Mutating a nanobody against the Kangiella UPF0102 protein GJS41_04685

Target, from an unclassified Kangiella (possibly one domain of the protein): MEKDSQAIGQVAEAWCKDYLCTKGLQFVEQNYHSRFGEIDLIFLDCNSDPETLVFVEVRYRANSDYGTGSETVTIYKQQKLIKTAQVFLQKERGFLNYNARFDVVSISSANDNKESFEADWQSNAFQANAW

Starting nanobody (VHH), numbered sequentially along the chain: QVQLVESGGGLVQPGGSLRLSCAASGFTLSSYIMSWVRQAPGEGFEWVSSIFGGGSITDGDSAKGRFTTSRDDAKNTLYLQMSNLQPEDTGVYYCATISFRDGGLEFDSWGQGTQVTVSS

Computed backbone of the complex, before any changes:
Amino acid sequence: MEKDSQAIGQVAEAWCKDYLCTKGLQFVEQNYHSRFGEIDLIFLDCNSDPETLVFVEVRYRANSDYGTGSETVTIYKQQKLIKTAQVFLQKERGFLNYNARFDVVSISSANDNKESFEADWQSNAFQANAW
Amino acid sequence: QVQLVESGGGLVQPGGSLRLSCAASGFTLSSYIMSWVRQAPGEGFEWVSSIFGGGSITDGDSAKGRFTTSRDDAKNTLYLQMSNLQPEDTGVYYCATISFRDGGLEFDSWGQGTQVTVSS
Repeated sequence: MEKDSQAIGQVAEAWCKDYLCTKGLQFVEQNYHSRFGEIDLIFLDCNSDPETLVFVEVRYRANSDYGTGSETVTIYKQQKLIKTAQVFLQKERGFLNYNARFDVVSISSANDNKESFEADWQSNAFQANAW
Repeated sequence: QVQLVESGGGLVQPGGSLRLSCAASGFTLSSYIMSWVRQAPGEGFEWVSSIFGGGSITDGDSAKGRFTTSRDDAKNTLYLQMSNLQPEDTGVYYCATISFRDGGLEFDSWGQGTQVTVSS
């Protein structure tokens, strides 16, 4: 059942990757690991000025109502994501002239339908305290 | 009663092809997100692909370029066309529904699976 959780998470992440591509973001990397944690998806927003590297956390919930706290990434998780993004930027020097931001995409069922997902995309959901 | 019955597995040589079927009864396939999931011997489950109610498909890494998921709504049957099969594709292939629960997303109703064996 632990491997069930990994497989189901792959469905949500793949769907979210396609969703964000349809919104105009350019895919860069997925499932980027560091000793501090993992970033689910990394994109480039070429339409912003300056161009922006987008680090995405994907979340999924059973209920389509806005749940208190379900769309909020804890401070502890935010710190892990920021540290992992710093590792990515240190290794990928080609992004030196880009801005960086952290987005959260929450995936749920589309109302009463069990046939599709819908996304609540929170652009710039949290920021690094000290770059 | 909700039932999913996979069929079409078998023994095939590397480079070969198989078409798997998943016949559903007790519910309408297009009312759910349907998935193919596989399990190699001694390993956990690997997601292969999903098809949504409107017919859109999201593929896992193992399916891209080699496997095609489709659905026949008149027959209430899900298909997986597999090509260029390799020994790493050996395992039991399941179809499953996806459900949202209080704990999040999960695979809910499962078939019993069909064995695919790829060897020389």

The site combined a helical face of the target (Asp4, Ala7, Ile8, Gln10, Val11, Ala14, Trp15), strand residues (Tyr60, Ser108, Ser109, Phe117) and a loop (Lys114 to Ser116). The nanobody met it with all three CDRs and some framework residues, including Phe45 and Trp47. All structures and binding outcomes here were computed, and none was measured.

1. G53L. The nanobody's Gly53, in CDR2, made a backbone-to-backbone hydrogen bond with target Glu115. The predicted binding call against the starting design was a large loss. The variant could not be placed on the target with confidence. A backbone held this close to the target probably left too little room for leucine.

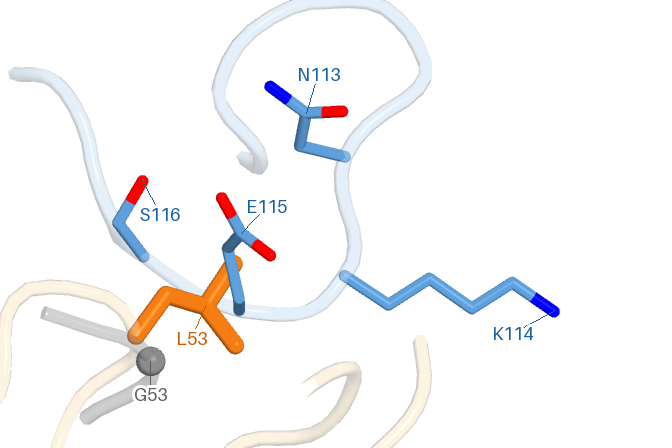
G53L laid onto the earlier pose beside target Asn113 to Ser116, with the old residue in gray, the new side chain in orange and the target in blue. These views use one predicted model apiece and draw its polar contacts as dashes; the discussion ignores those that don't recur across predictions.

2. S56R. Ser56, also in CDR2, had no consistent contact with the target. The computed verdict was that the mutation stabilized binding, and this variant became the working design. Arg56 had no consistent contact in this model either, although in CDR3 the Arg101 backbone gained a hydrogen bond to target Tyr60, and Asp102 gained one to target Ser64. These contacts did not explain how the mutation helped.

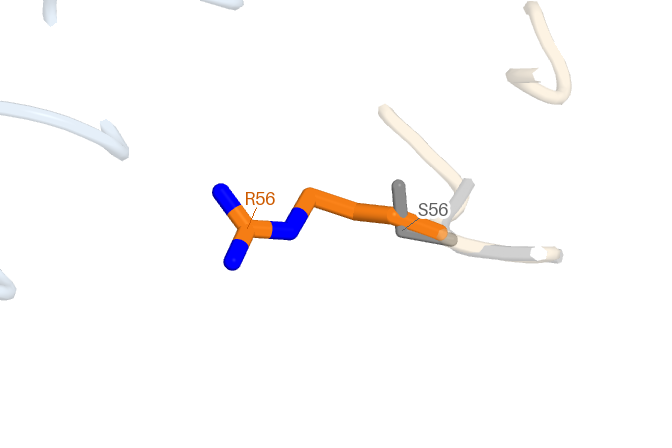
Close-up of S56R, with no target residue near enough to be drawn.

3. F107V. Phe107, in CDR3, rested against Ala7, Ile8 and Val11 of the target helix. The takeaway was that predicted binding deteriorated, so Phe107 stayed. Valine touched Asp4 and Ile8 instead. Nearby, Phe100 picked up target Ile107 but lost Lys114, the contact with Val11 passed from Ile98 to Leu105, and Arg101 lost its bond to Tyr60. The smaller side chain likely covered this nonpolar patch less well, leaving the loop to rearrange.

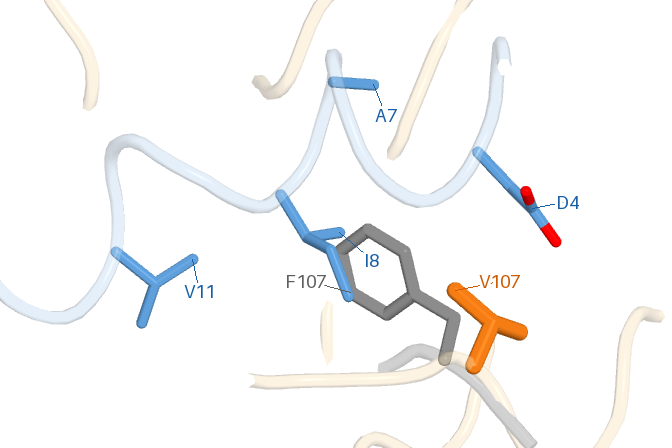
F107V with target Asp4, Ala7, Ile8 and Val11.

4. F52Y. Phe52, in CDR2, lay against target Trp15, Ser116 and Phe117. The predicted affinity class was improved, and Tyr52 joined Arg56 in the working design. Tyrosine kept the same three partners, its ring being well suited to aromatic neighbors. The added hydroxyl may have suited the partly polar surroundings, but no new hydrogen bond appeared at this position to explain the gain.

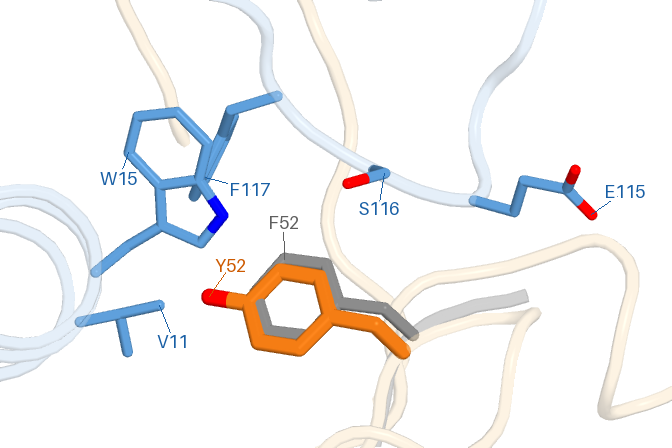
F52Y with target Val11, Trp15, Glu115, Ser116 and Phe117.

5. S35R. Ser35, in CDR1, only grazed target Val11. Set against the working design, the variant's predicted affinity came out far behind. Modelling gave no reliable bound arrangement. A long, charged side chain probably could not be accommodated where a small one had faced the nonpolar helix surface.

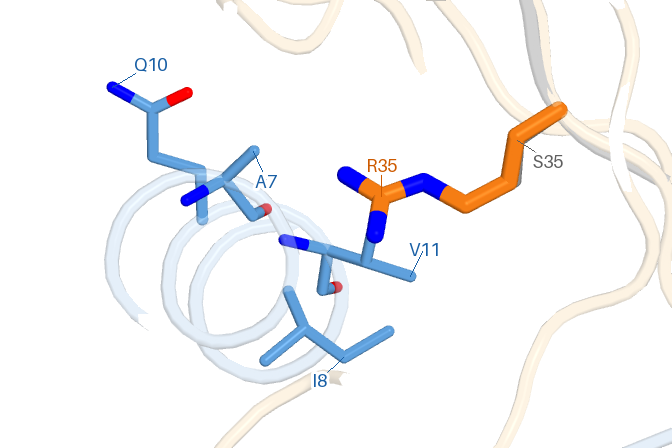
S35R laid onto the earlier pose, with target Ala7, Ile8, Gln10 and Val11.

6. Y52A. Tyr52 was in contact with target Trp15, Ser116 and Phe117. The computed call was a large loss of binding, and tyrosine was retained. Alanine gave up all three contacts and only brushed Glu115. Since both phenylalanine and tyrosine had reached those residues, the ring was likely what filled this space.

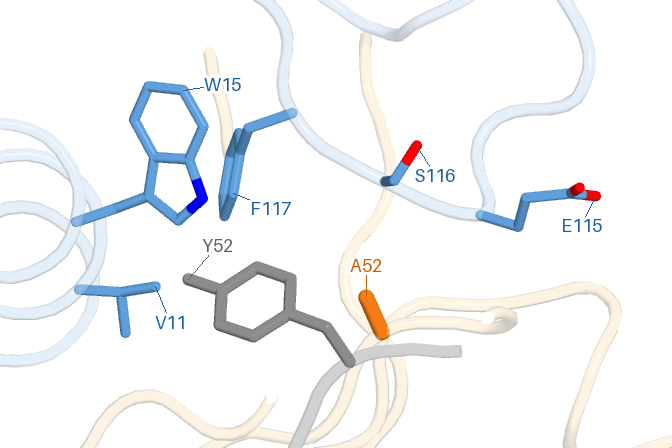
Y52A with target Val11, Trp15, Glu115, Ser116 and Phe117.

7. R101A. Arg101, in CDR3, hydrogen bonded to target Tyr60 through its backbone. The modelled verdict was roughly neutral for binding, and the working design kept its arginine. Ala101 made the same bond. A main-chain interaction can survive the loss of a side chain, which probably explains why neither length nor charge mattered much here.

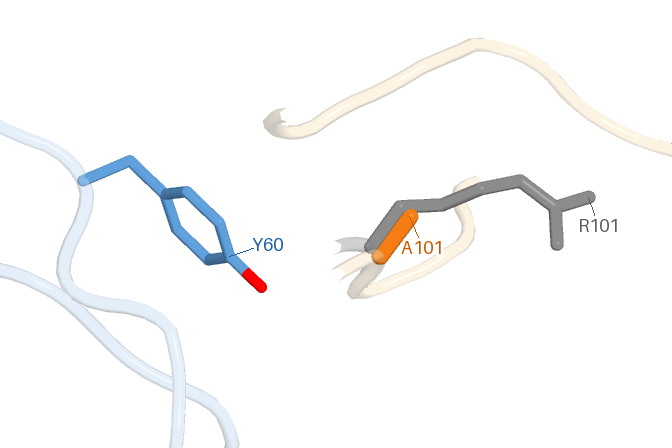
R101A beside target Tyr60.

8. S31D. Ser31, in CDR1, made only glancing contact with target Lys114 and Glu115. Predicted binding held about steady, so the mutation was not carried forward. Aspartate put a negative charge near the similarly charged Glu115. Elsewhere, Ile98, Phe100 and Leu105 gained contacts with target Phe117, Ile107 and Ala12, respectively, while Thr58 lost Ala14, Phe100 lost Lys114 and Arg101 lost its bond to Tyr60. Water at the interface edge may have softened the repulsion.

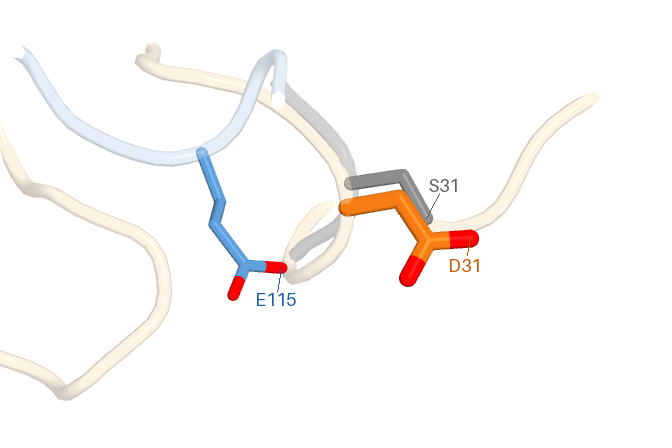
S31D beside target Glu115.

9. L105R. Leu105, in CDR3, nestled against target Ile8, Tyr60 and Phe117. Predicted affinity was severely compromised, and leucine stayed. No dependable model of the complex emerged. Burying a charge among aliphatic and aromatic side chains costs it its surrounding water, which was the likely problem for arginine.

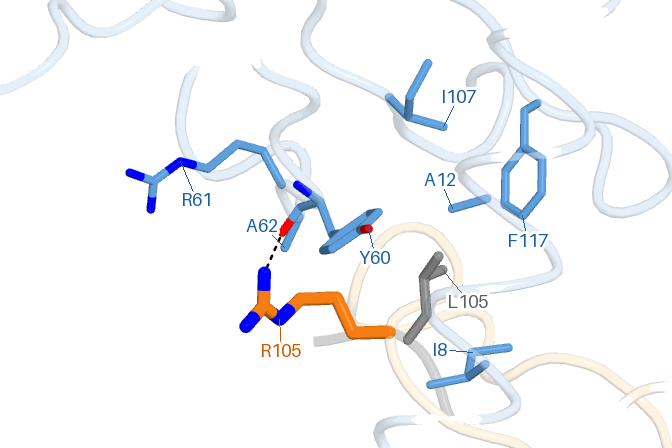
L105R with target Ile8, Ala12, Tyr60, Arg61, Ala62, Ile107 and Phe117.

10. S31N. The working design still had Ser31, lightly touching target Lys114 and Glu115. The variant's computed affinity came out about even, and serine remained. Asparagine brushed the same two residues. As with aspartate, the side chain seemed too peripheral to matter much.

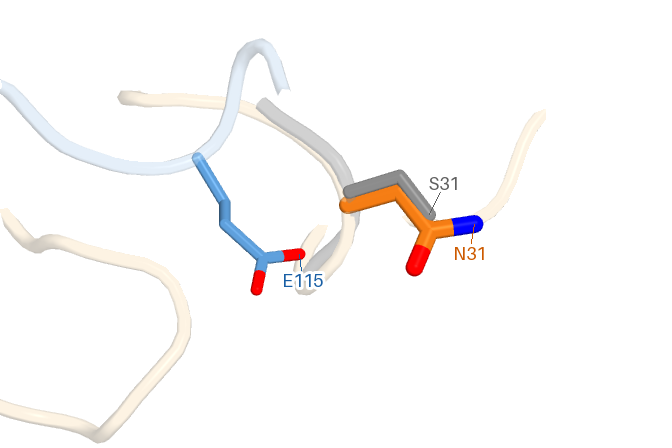
S31N beside target Glu115.

11. S50P. Ser50, in CDR2, had marginal contact with target Val11. The predicted call was a large loss of binding. The variant had no trustworthy bound model to inspect. Proline lacks a backbone NH and restricts the chain's shape, so it may have distorted the strand leading to Tyr52 and Gly53.

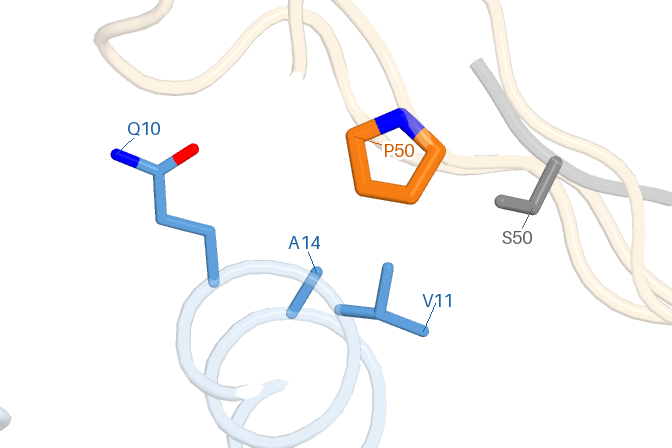
S50P with target Gln10, Val11 and Ala14.

12. S31K. This mutation replaced Ser31, at the fringe of target Lys114 and Glu115, with a positively charged residue. The computed verdict was essentially neutral for binding, leaving the working design unchanged. Lys31 formed a backbone-to-backbone hydrogen bond with Glu115, but no salt bridge. With neither charge making a clear difference, electrostatics at this position appeared unimportant.

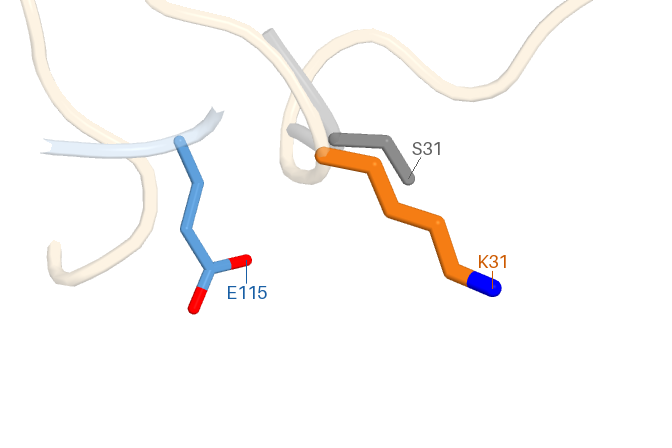
S31K beside target Glu115.

13. G53S. Gly53 paired its backbone with that of target Glu115. The takeaway was that modelled binding deteriorated, so glycine stayed. Serine kept the hydrogen bond and also pressed against Glu115, while framework Phe45 gained a contact with target Lys3. The extra contacts did not translate into a benefit. Taken with the larger loss for leucine, this suggested either a tight space or a backbone shape that favored glycine.

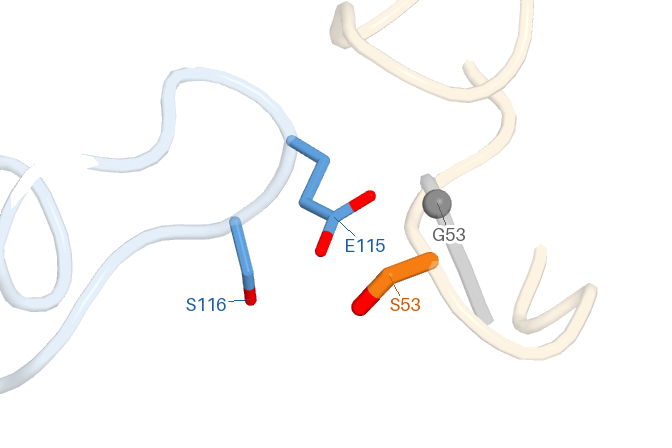
G53S with target Glu115 and Ser116.

14. I98A. Ile98, in CDR3, sat against target Ile8 and Val11. The predicted affinity class was heavily compromised, and isoleucine was kept. The model could not settle on a convincing complex. Alanine probably left a gap in the hydrophobic cluster over the helix, and may also have supported CDR3 less well.

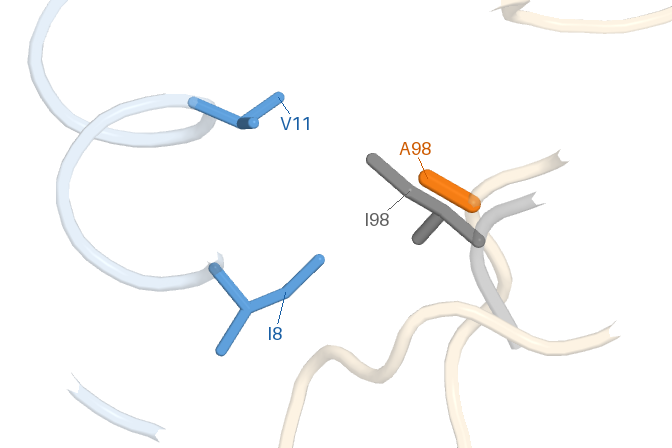
I98A with target Ile8 and Val11.

15. S31Q. Ser31 just skimmed target Lys114 and Glu115. Against the working design, predicted affinity came out about even, and the mutation was not adopted. Glutamine made the same faint contacts, consistent with a rim position that tolerated varied polar side chains.

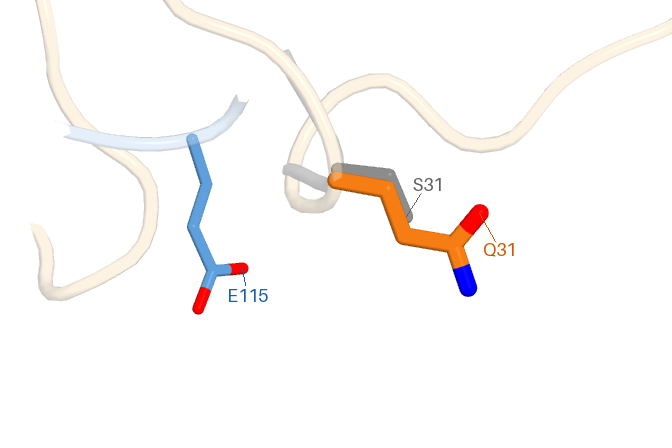
S31Q beside target Glu115.

The best design overall was F52Y+S56R: QVQLVESGGGLVQPGGSLRLSCAASGFTLSSYIMSWVRQAPGEGFEWVSSIYGGGRITDGDSAKGRFTTSRDDAKNTLYLQMSNLQPEDTGVYYCATISFRDGGLEFDSWGQGTQVTVSS

Its predicted binding was far better than that of the start, with moderate confidence in the modelled interface. In this model Arg56 formed a salt bridge with target Asp18. That offered a plausible reason for its benefit, though a tentative one, because the bridge was not seen when the mutation first went in.

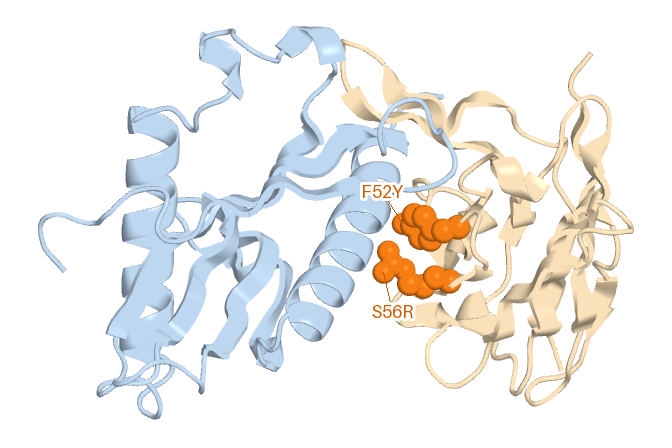
The whole final complex, with the target in pale blue, the nanobody in pale orange and the mutated side chains Tyr52 and Arg56 as orange spheres.

For this target, the predictions favored substantial hydrophobic side chains over its Ile8, Val11, Tyr60 and Phe117, supplied by the nanobody's Ile98, Leu105 and Phe107. Shrinking 98 or 107, or putting arginine at 105, was unfavorable. They also favored an aromatic ring at nanobody position 52 against target Trp15 and Phe117, preferably tyrosine, along with arginine at 56 and glycine at 53 for backbone pairing with target Glu115. Ile33, Trp47 and Phe100 made broad contacts too, but were never varied.

The models argued against arginine at nanobody position 35 and proline at 50, even though the original serines hardly touched the target. Position 31 accepted every polar or charged replacement tried and 101 accepted alanine, none with a clear predicted gain.